Changing a nanobody that targets a DVU3141 family protein, one variant at a time

The target is a DVU3141 family protein from Desulfovibrionaceae, possibly one domain of a longer chain: MLFNDQVAALPEGSTQYFAESPFGPATIEAGALYLSGLGNECRSARVTQGTMSHRFALCKDEKGAWRFIPSVFESVSR

The starting binder is a nanobody, numbered here sequentially from its first residue: DVQLVESGGGLVQPGGSLRLSCAASESSISGYVMAWYRQGPGEQRELVAVITYDGEIGYADSVKGRFTISRDNAKNMVYLLMSNLRPEDTAVYYCNRLVGEPWGQGTQVTVSS

This is the structural model for those sequences.
Amino acid sequence: MLFNDQVAALPEGSTQYFAESPFGPATIEAGALYLSGLGNECRSARVTQGTMSHRFALCKDEKGAWRFIPSVFESVSR
Amino acid sequence: DVQLVESGGGLVQPGGSLRLSCAASESSISGYVMAWYRQGPGEQRELVAVITYDGEIGYADSVKGRFTISRDNAKNMVYLLMSNLRPEDTAVYYCNRLVGEPWGQGTQVTVSS
């Protein structure tokens, strides 16, 4: 899916509005690139719509495709 | 845009079970990250469970091992199976995209002896 690739390619600390995403219209803040405990390349991120936001992560699988890691989805509300 | 209707709530004793349903219409949910949220009396809405478009699943710590989220893209449905219910699970439950508006009416779950 192009969304995952686009988020993974964003500069750390940058934000991007996506009119169409797996969350609907939303703003993505790209976080750090890091290696998982299994050595997979990962990207942390935050998705925001209005006052709602959630953290998530994308990691490369064995085929090099970026996939969601749902165990890091967390609500960050005010 | 997608329209979501929650159902399956009710009054149940502690230790009981309920299965919530979320019927989607007007748009397919197959490309979305879907979630169940809940809002207890006087509380803010909180994330309970999430299921990605490729089937990966996450849960809030408070419900792990007791709740099961699932989806059926062919029927355009999301489900939440709740087991071993506790009084603190009392809330209005909402189905939505992970970061989505507007919210539906929700379905009330009340856990009380």

The structures and binding effects described here were all computed; none was measured in a laboratory.

1. If R97Y and V99I were made together, predicted binding of this binder to the target would probably be compromised. Both residues sit in CDR3. In the starting design, V99 lay against the target's V47, Q49, M52 and H54, while R97 only skimmed F23, G24 and P25. The new contacts could not be modelled with confidence. Isoleucine is bulkier than valine, so crowding at position 99 is one possible reason, but R97Y may share the blame. The starting design remained the reference.

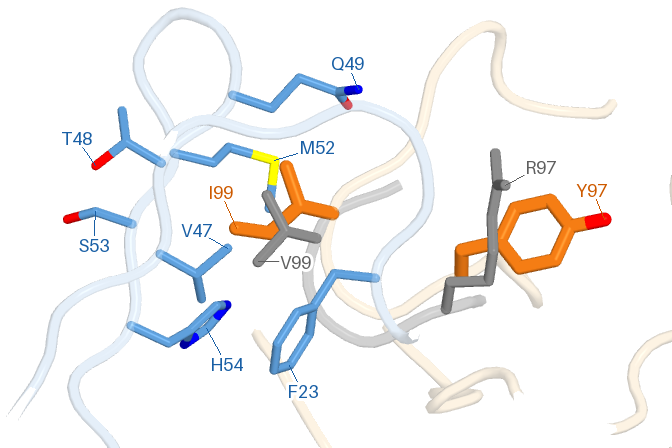
V99I and R97Y in close-up near the target's F23, V47, Q49, M52 and H54, with the old side chains in gray, the new ones in orange and the target's residues in blue. Only one of the repeated predictions is pictured each time, with dashes for its possible hydrogen bonds; only those that persist from model to model count as bonds in the text.

2. Introduced into the binder, V33R and D54Q gave a predicted affinity that was badly compromised. V33, in CDR1, shared a backbone-to-backbone hydrogen bond with the target's P22, and its side chain nestled against P22, F23 and F68. D54, in CDR2, came only lightly near R67. No reliable pose emerged for the variant. The likeliest problem is a long, charged arginine replacing a small greasy side chain beside two phenylalanines, though D54Q also removed a negative charge near R67. Neither mutation was kept.

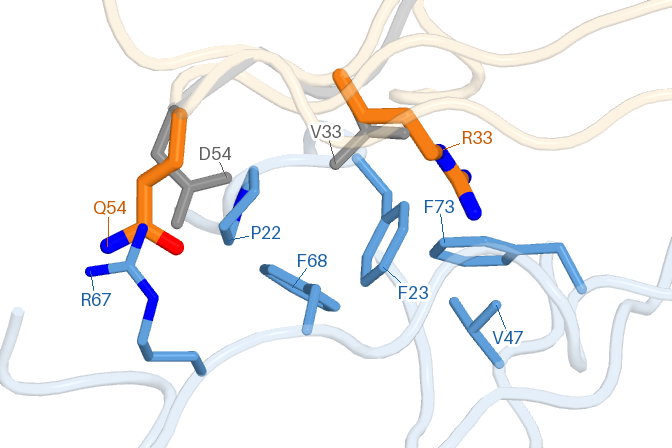
V33R and D54Q, laid onto the earlier design's pose, near the target's P22, F23, R67 and F68.

3. Let's talk about I57T and L98E. Together they hurt predicted binding to the target, and by a large margin. I57, in CDR2, had little more than a glancing contact with the target's P70. L98, in CDR3, was far more involved: its side chain met F23, H54 and F73, and its backbone hydrogen-bonded to H54. The variant's own contacts were too uncertain to read. Glutamate is charged where leucine is greasy, which probably suits the phenylalanines poorly. The starting design stayed in place.

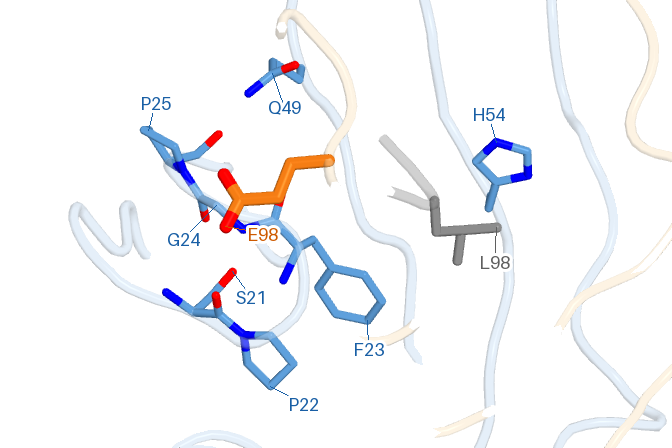
L98E, laid onto the earlier design's pose, near the target's F23, G24, Q49 and H54.

4. Our model suggested that T52I and E56L, both in CDR2, did not noticeably affect recognition of the target. T52 had rested on the target's F68 and P70; I52 kept both contacts and added F73. E56 had touched P70, and L56 did the same. The extra greasy contact at position 52 brought no clear predicted gain, and position 56 appeared indifferent to the loss of its charge. With nothing to choose between them, the starting design was retained.

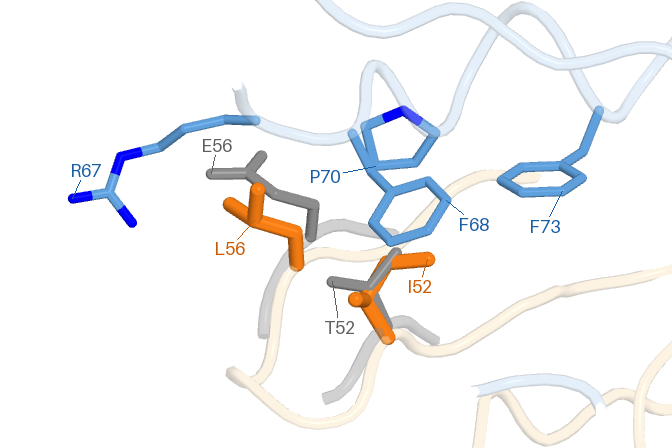
T52I and E56L near the target's R67, F68, P70 and F73.

5. Tried T52D with E101G; binding to the target dropped, per model. T52 touched the target's F68 and P70 from CDR2, whereas E101, in CDR3, had only a faint contact with Q49. The modelled pose was too uncertain to show what D52 or G101 did instead. The contacts therefore don't explain the result, and nothing here separates the two mutations. Both were set aside, leaving the starting design as the best.

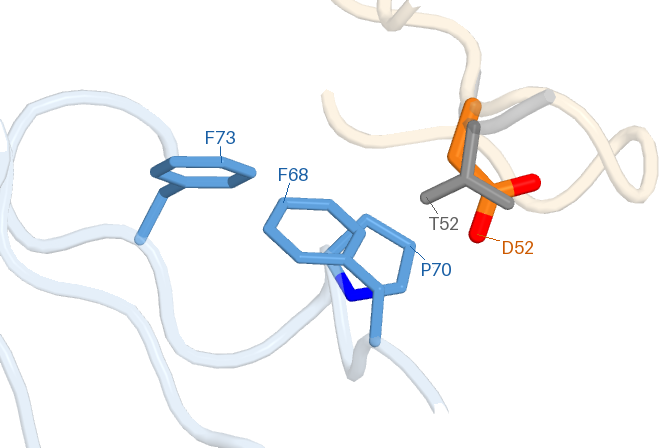
T52D near the target's F68, P70 and F73.

6. With R97I and L98H in place, predicted binding fell. These are neighbors in CDR3. L98 was the better anchored of the two, resting on the target's F23, H54 and F73 with a backbone hydrogen bond to H54; R97 merely brushed F23, G24 and P25. The replacement contacts could not be placed confidently. Histidine is more polar than leucine, which may weaken its fit against phenylalanine, but the loss of arginine's charge could matter too. The variant was dropped.

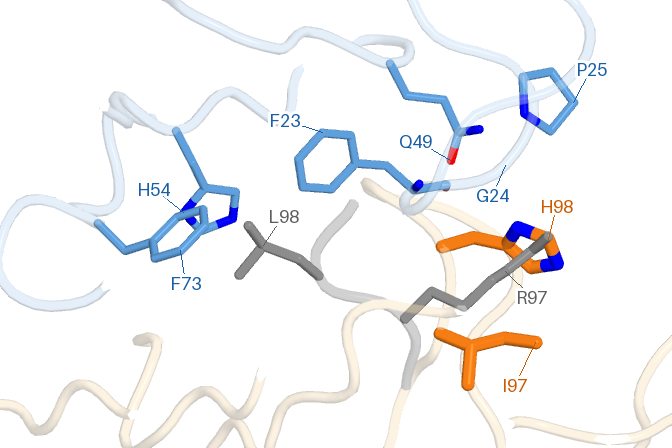
L98H and R97I, laid onto the earlier design's pose, near the target's F23, G24, P25, H54 and F73.

7. If V33A and R97T were made, predicted binding would probably be severely compromised. V33 contributed the backbone bond to the target's P22 and a side chain set against P22, F23 and F68. R97 made only light contact with F23, G24 and P25. The model gave no trustworthy view of the new side chains. Alanine offers less greasy surface than valine, a plausible cost beside two phenylalanines, though the pairing leaves R97T's share unknown. The starting design carried on unchanged.

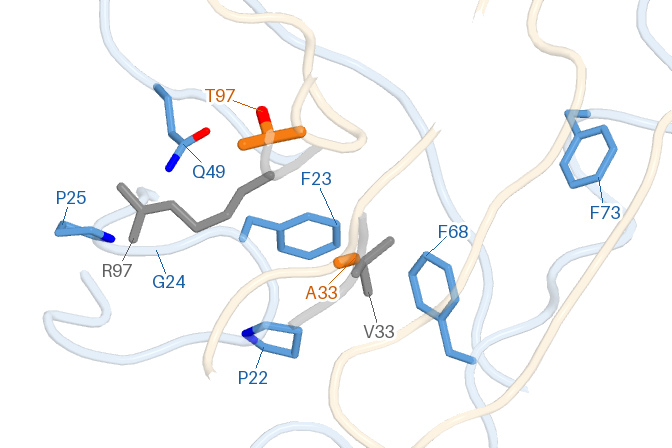
V33A and R97T near the target's P22, F23, G24, P25 and F68.

8. Introduced into the binder, G31R and E56H gave a predicted affinity that was essentially conserved. At position 31, in CDR1, glycine had grazed the target's P22, and arginine did no more. At position 56, in CDR2, both glutamate and histidine rested on P70. The contacts matched the flat outcome: two quite different side chains arrived, and neither found a new partner. Neither was carried forward.

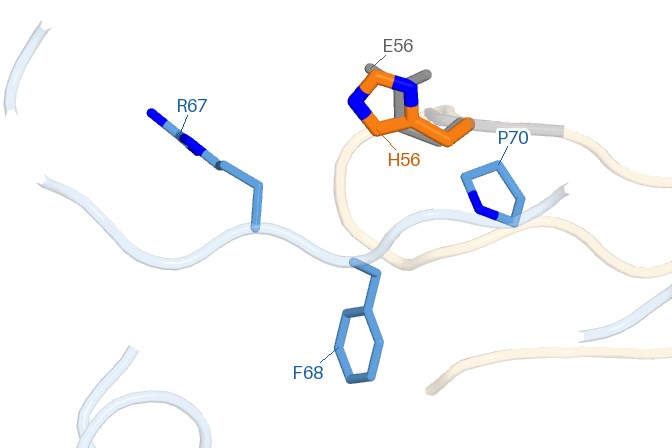
E56H near the target's R67, F68 and P70.

9. Let's talk about Y32L and G58D. Together they didn't appreciably change predicted binding to the target. In CDR1, L32 kept the contact with the target's P22 that Y32 had made. In CDR2, G58 had only skimmed P70, while D58 settled against P70 and F73. Elsewhere, A60 gained F73 and V99 gained S53, but Y37 lost H54 and L98 lost F73. The gains and losses may simply have offset each other. The starting design still stood.

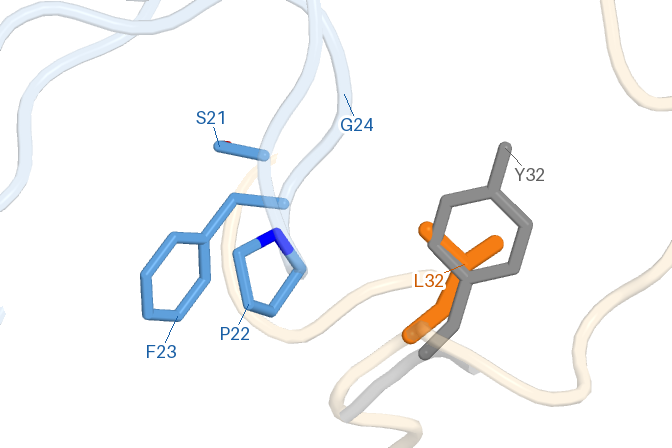
Y32L near the target's S21, P22, F23 and G24.

10. Our model suggested that G31D and G58D together enhanced recognition of the target. D31, in CDR1, rested on the target's M1, where glycine had only skimmed P22. D58, in CDR2, met P70, S71 and V72, and its side chain hydrogen-bonded to the backbone of V72. R97 also gained contact with F23, although Y37 lost H54 and L98 lost F73. Aspartate can form a side-chain hydrogen bond that glycine cannot, a likely contributor, but the pair was not separated. Both mutations were carried forward in a new best design.

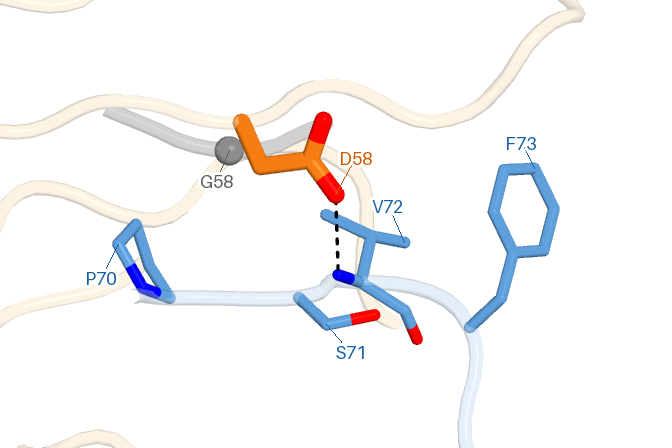
G58D near the target's P70, S71, V72 and F73.

11. Tried D54E with D58V; binding to the target dropped, per model, against the best design so far. In CDR2, E54 exchanged D54's contact with the target's R67 for side-chain hydrogen bonds to N4 and the backbone of F68. V58 touched P70 and F73 but gave up S71, V72 and the hydrogen bond to V72's backbone. Valine's side chain cannot hydrogen-bond, so that loss may have outweighed the new bonds at 54. D54 and D58 both stayed.

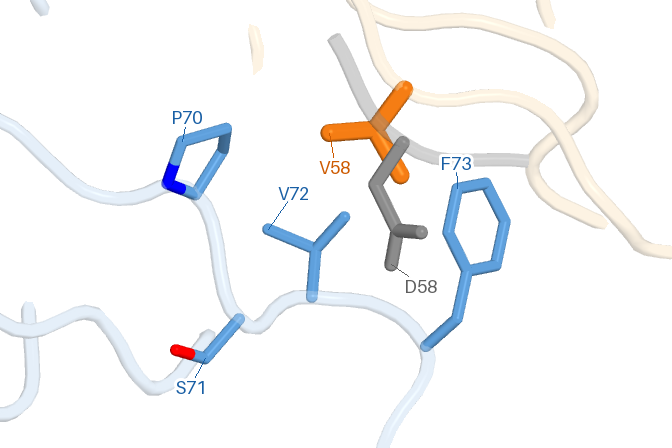
D58V near the target's P70, S71, V72 and F73.

12. With D58V and R97Q in place, predicted binding fell steeply. D58 had been resting on the target's P70, S71 and V72 and bonding to V72's backbone, while R97, in CDR3, lay against F23. The contacts that replaced these could not be modelled with confidence. Both mutations removed a charge, and valine also removed the chance of a side-chain hydrogen bond at 58. How the damage divides between them is unknown. The best design so far was unchanged.

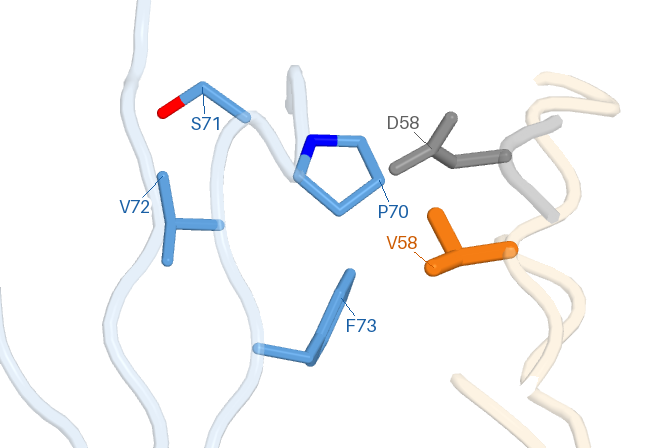
D58V, from the variant that also carried R97Q, near the target's P70, S71, V72 and F73.

13. If T52D and V99G were made, predicted binding would probably be improved. On paper, both residues lost contact: D52 kept the target's F68 but not P70, and G99 only skimmed Q49, M52 and H54, where V99 had been firmly seated. D58 also lost S71 and its bond to V72's backbone. In return, two framework residues reached H54: Y37, with a hydrogen bond as well as packing, and L47. Glycine's small size may have made room for this. T52D had appeared earlier in a losing pair, so its own effect is unclear. Both mutations joined the best design.

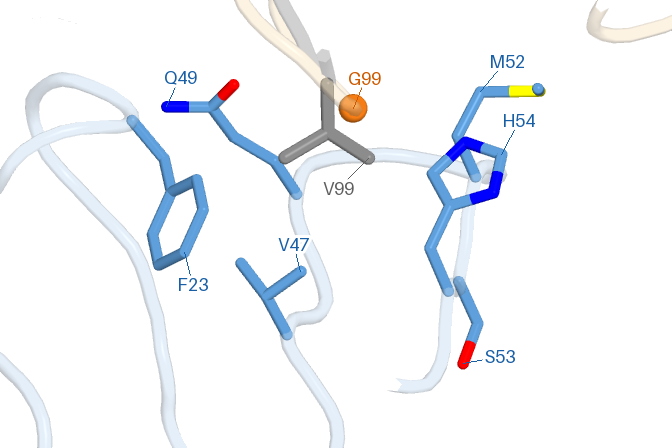
V99G near the target's F23, V47, Q49, M52 and H54.

14. Introduced into the binder, V33M and I57Y gave a predicted affinity that was heavily compromised. V33 still held its backbone bond to the target's P22 and touched F23 and F68; I57, in CDR2, barely reached P70. No dependable pose was found for either replacement. Methionine is greasy but longer than valine, so the space at position 33 may be tight. I57Y could have contributed. The variant was discarded.

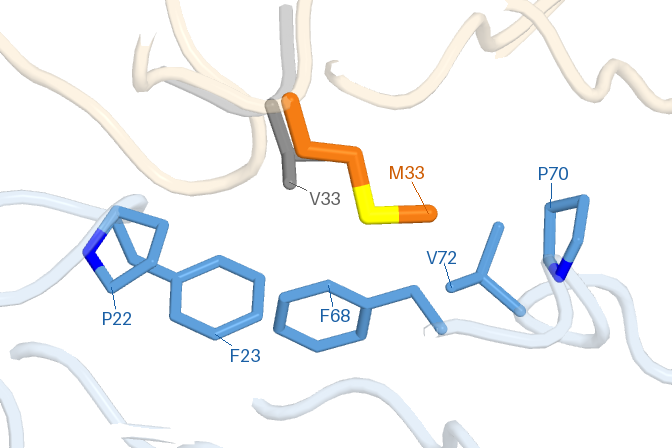
V33M near the target's P22, F23, F68, P70 and V72.

15. Let's talk about Y32W and R97P. Together they hurt predicted binding to the target, and the drop was large. This time the new contacts were visible: W32, in CDR1, kept the target's P22 and added G24, while P97, in CDR3, held on to F23 but lost G24. Such small shifts don't account for so big a fall. Proline does lack arginine's charge and stiffens the backbone, which might disturb CDR3. Y32 and R97 both remained.

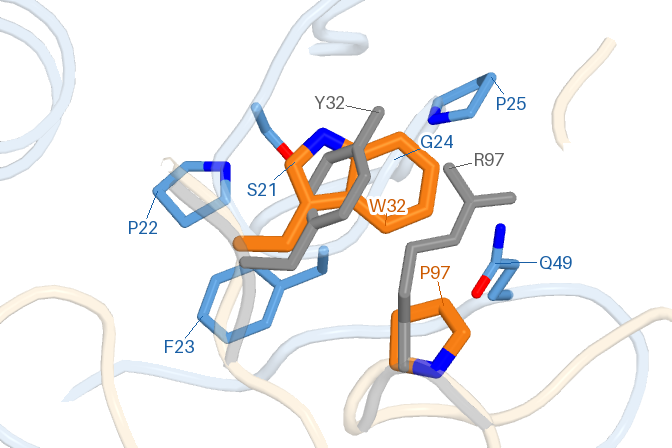
Y32W and R97P near the target's P22, F23, G24 and P25.

16. Our model suggested that D31Y and D58V strongly hindered recognition of the target. In the best design so far, D31 passed close to the target's M1 and P22, and D58 rested on P70 and F73. The variant's contacts at both positions were too uncertain to interpret. Each mutation removed a negative charge, which may be part of the cost. D58V had now accompanied three predicted losses, each time with a different partner. Both aspartates were kept.

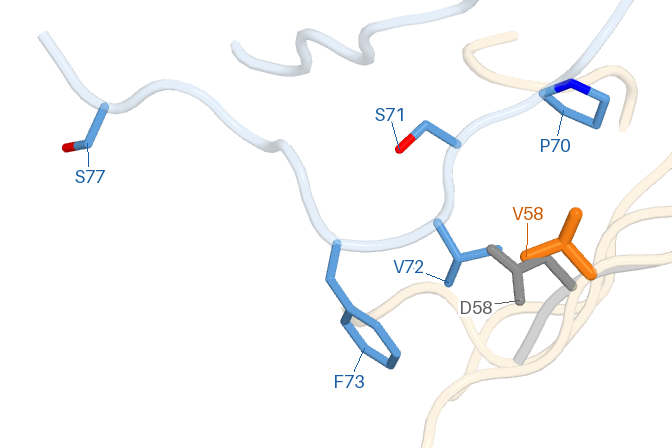
D58V, from the variant that also carried D31Y, near the target's P70, S71, V72, F73 and S77.

17. Tried D52S with L98D; binding to the target dropped sharply, per model. D52, in CDR2, touched the target's F68, and L98, in CDR3, lay between F23 and H54. What the new side chains did could not be established. The more likely culprit is L98D, which put a charge where a greasy side chain had met phenylalanine, much as L98E had. D52S cannot be cleared, however. The best design so far held its place.

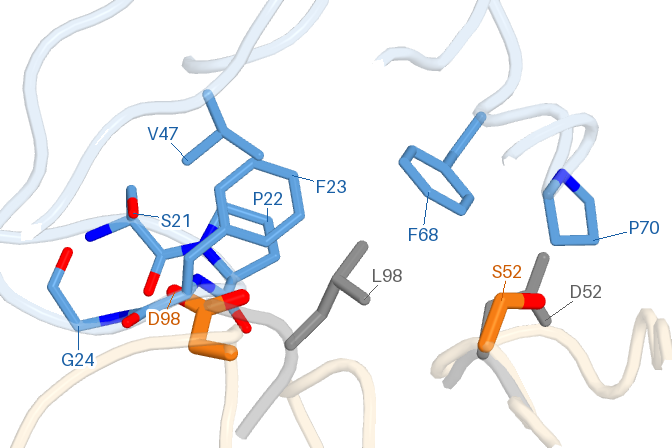
L98D and D52S, laid onto the earlier design's pose, near the target's P22, F23, V47, F68 and P70.

18. With V50M and I57Y in place, predicted binding stayed about level. Both positions are in CDR2. V50 had touched only the target's V72, whereas M50 spread over F68, P70, S71 and V72. Y57 merely grazed P70, as I57 had. D58 regained S71, V72 and its hydrogen bond to V72's backbone but lost F73, and L47 lost both H54 and F73. Those losses may have cancelled the gains. The mutations were not adopted.

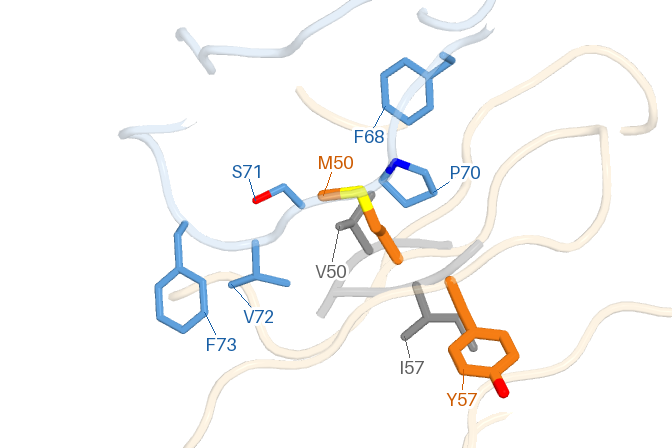
V50M and I57Y near the target's F68, P70, S71, V72 and F73.

19. If L98F and E101G were made, predicted binding would probably be improved. L98 had touched the target's F23 and H54; F98 reached F23, V47, H54, F56, F68 and V72. G101, also in CDR3, kept a faint contact with Q49 but no longer approached G50 or T51. W103 gained M52, and D58 gained S71. A large aromatic side chain suits this greasy, phenylalanine-rich patch, so L98F is the likelier source of the gain, though E101G came with it. Both mutations entered the best design.

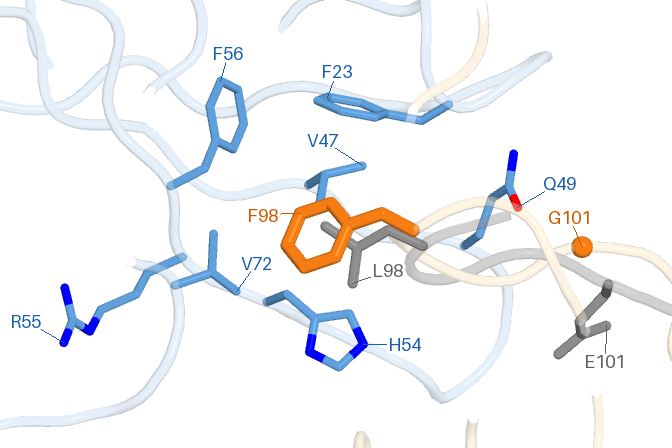
L98F and E101G near the target's F23, V47, Q49, H54, F56 and V72.

The overall best design carries G31D, T52D, G58D, L98F, V99G and E101G, and its predicted binding is far better than the starting nanobody's: DVQLVESGGGLVQPGGSLRLSCAASESSISDYVMAWYRQGPGEQRELVAVIDYDGEIDYADSVKGRFTISRDNAKNMVYLLMSNLRPEDTAVYYCNRFGGGPWGQGTQVTVSS

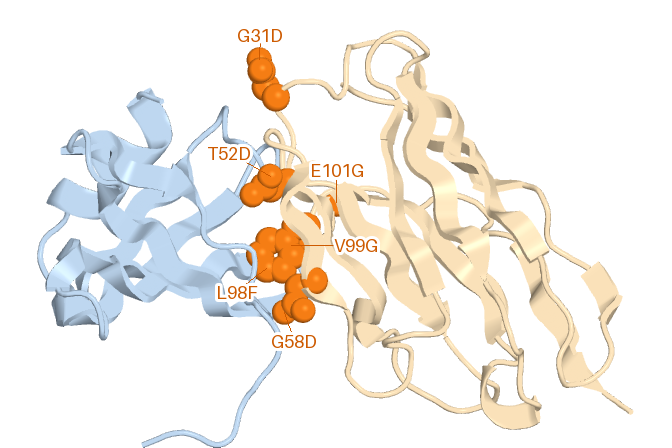
The whole final complex, with the target in pale blue, the binder in pale orange and the side chains that differ from the start shown as orange spheres.

What this target wants from a binder

The predictions favor a greasy center with polar support around it. At position 98, they favor a large aromatic side chain that can reach the target's F23, H54, F56 and F68; glutamate, histidine and aspartate all appeared in losing variants. At position 33, valine looks best kept beside F23 and F68, since arginine, alanine and methionine each came with a large predicted loss. Position 99 seems to prefer something small: glycine was part of a gain, isoleucine part of a loss.

Acids appear useful around the edge. D58 sits by S71 and F73 in the final model, and replacing it with valine accompanied a loss every time. D54 forms a modelled salt bridge with R67, and neither glutamine nor glutamate there came with a gain. R97 also seems worth keeping, as all five replacements appeared in losing variants. Because these mutations were made in pairs, each lesson is a lean rather than a proof.

Other positions look more forgiving. Position 56 accepted leucine and histidine, and methionine at 50 was neutral. Aspartate at 52 and glycine at 101 each appeared in both a loss and a gain, so their value may depend on the surrounding design. Above all, the predictions advise against putting charge into the greasy center, and against judging a mutation by its number of contacts alone.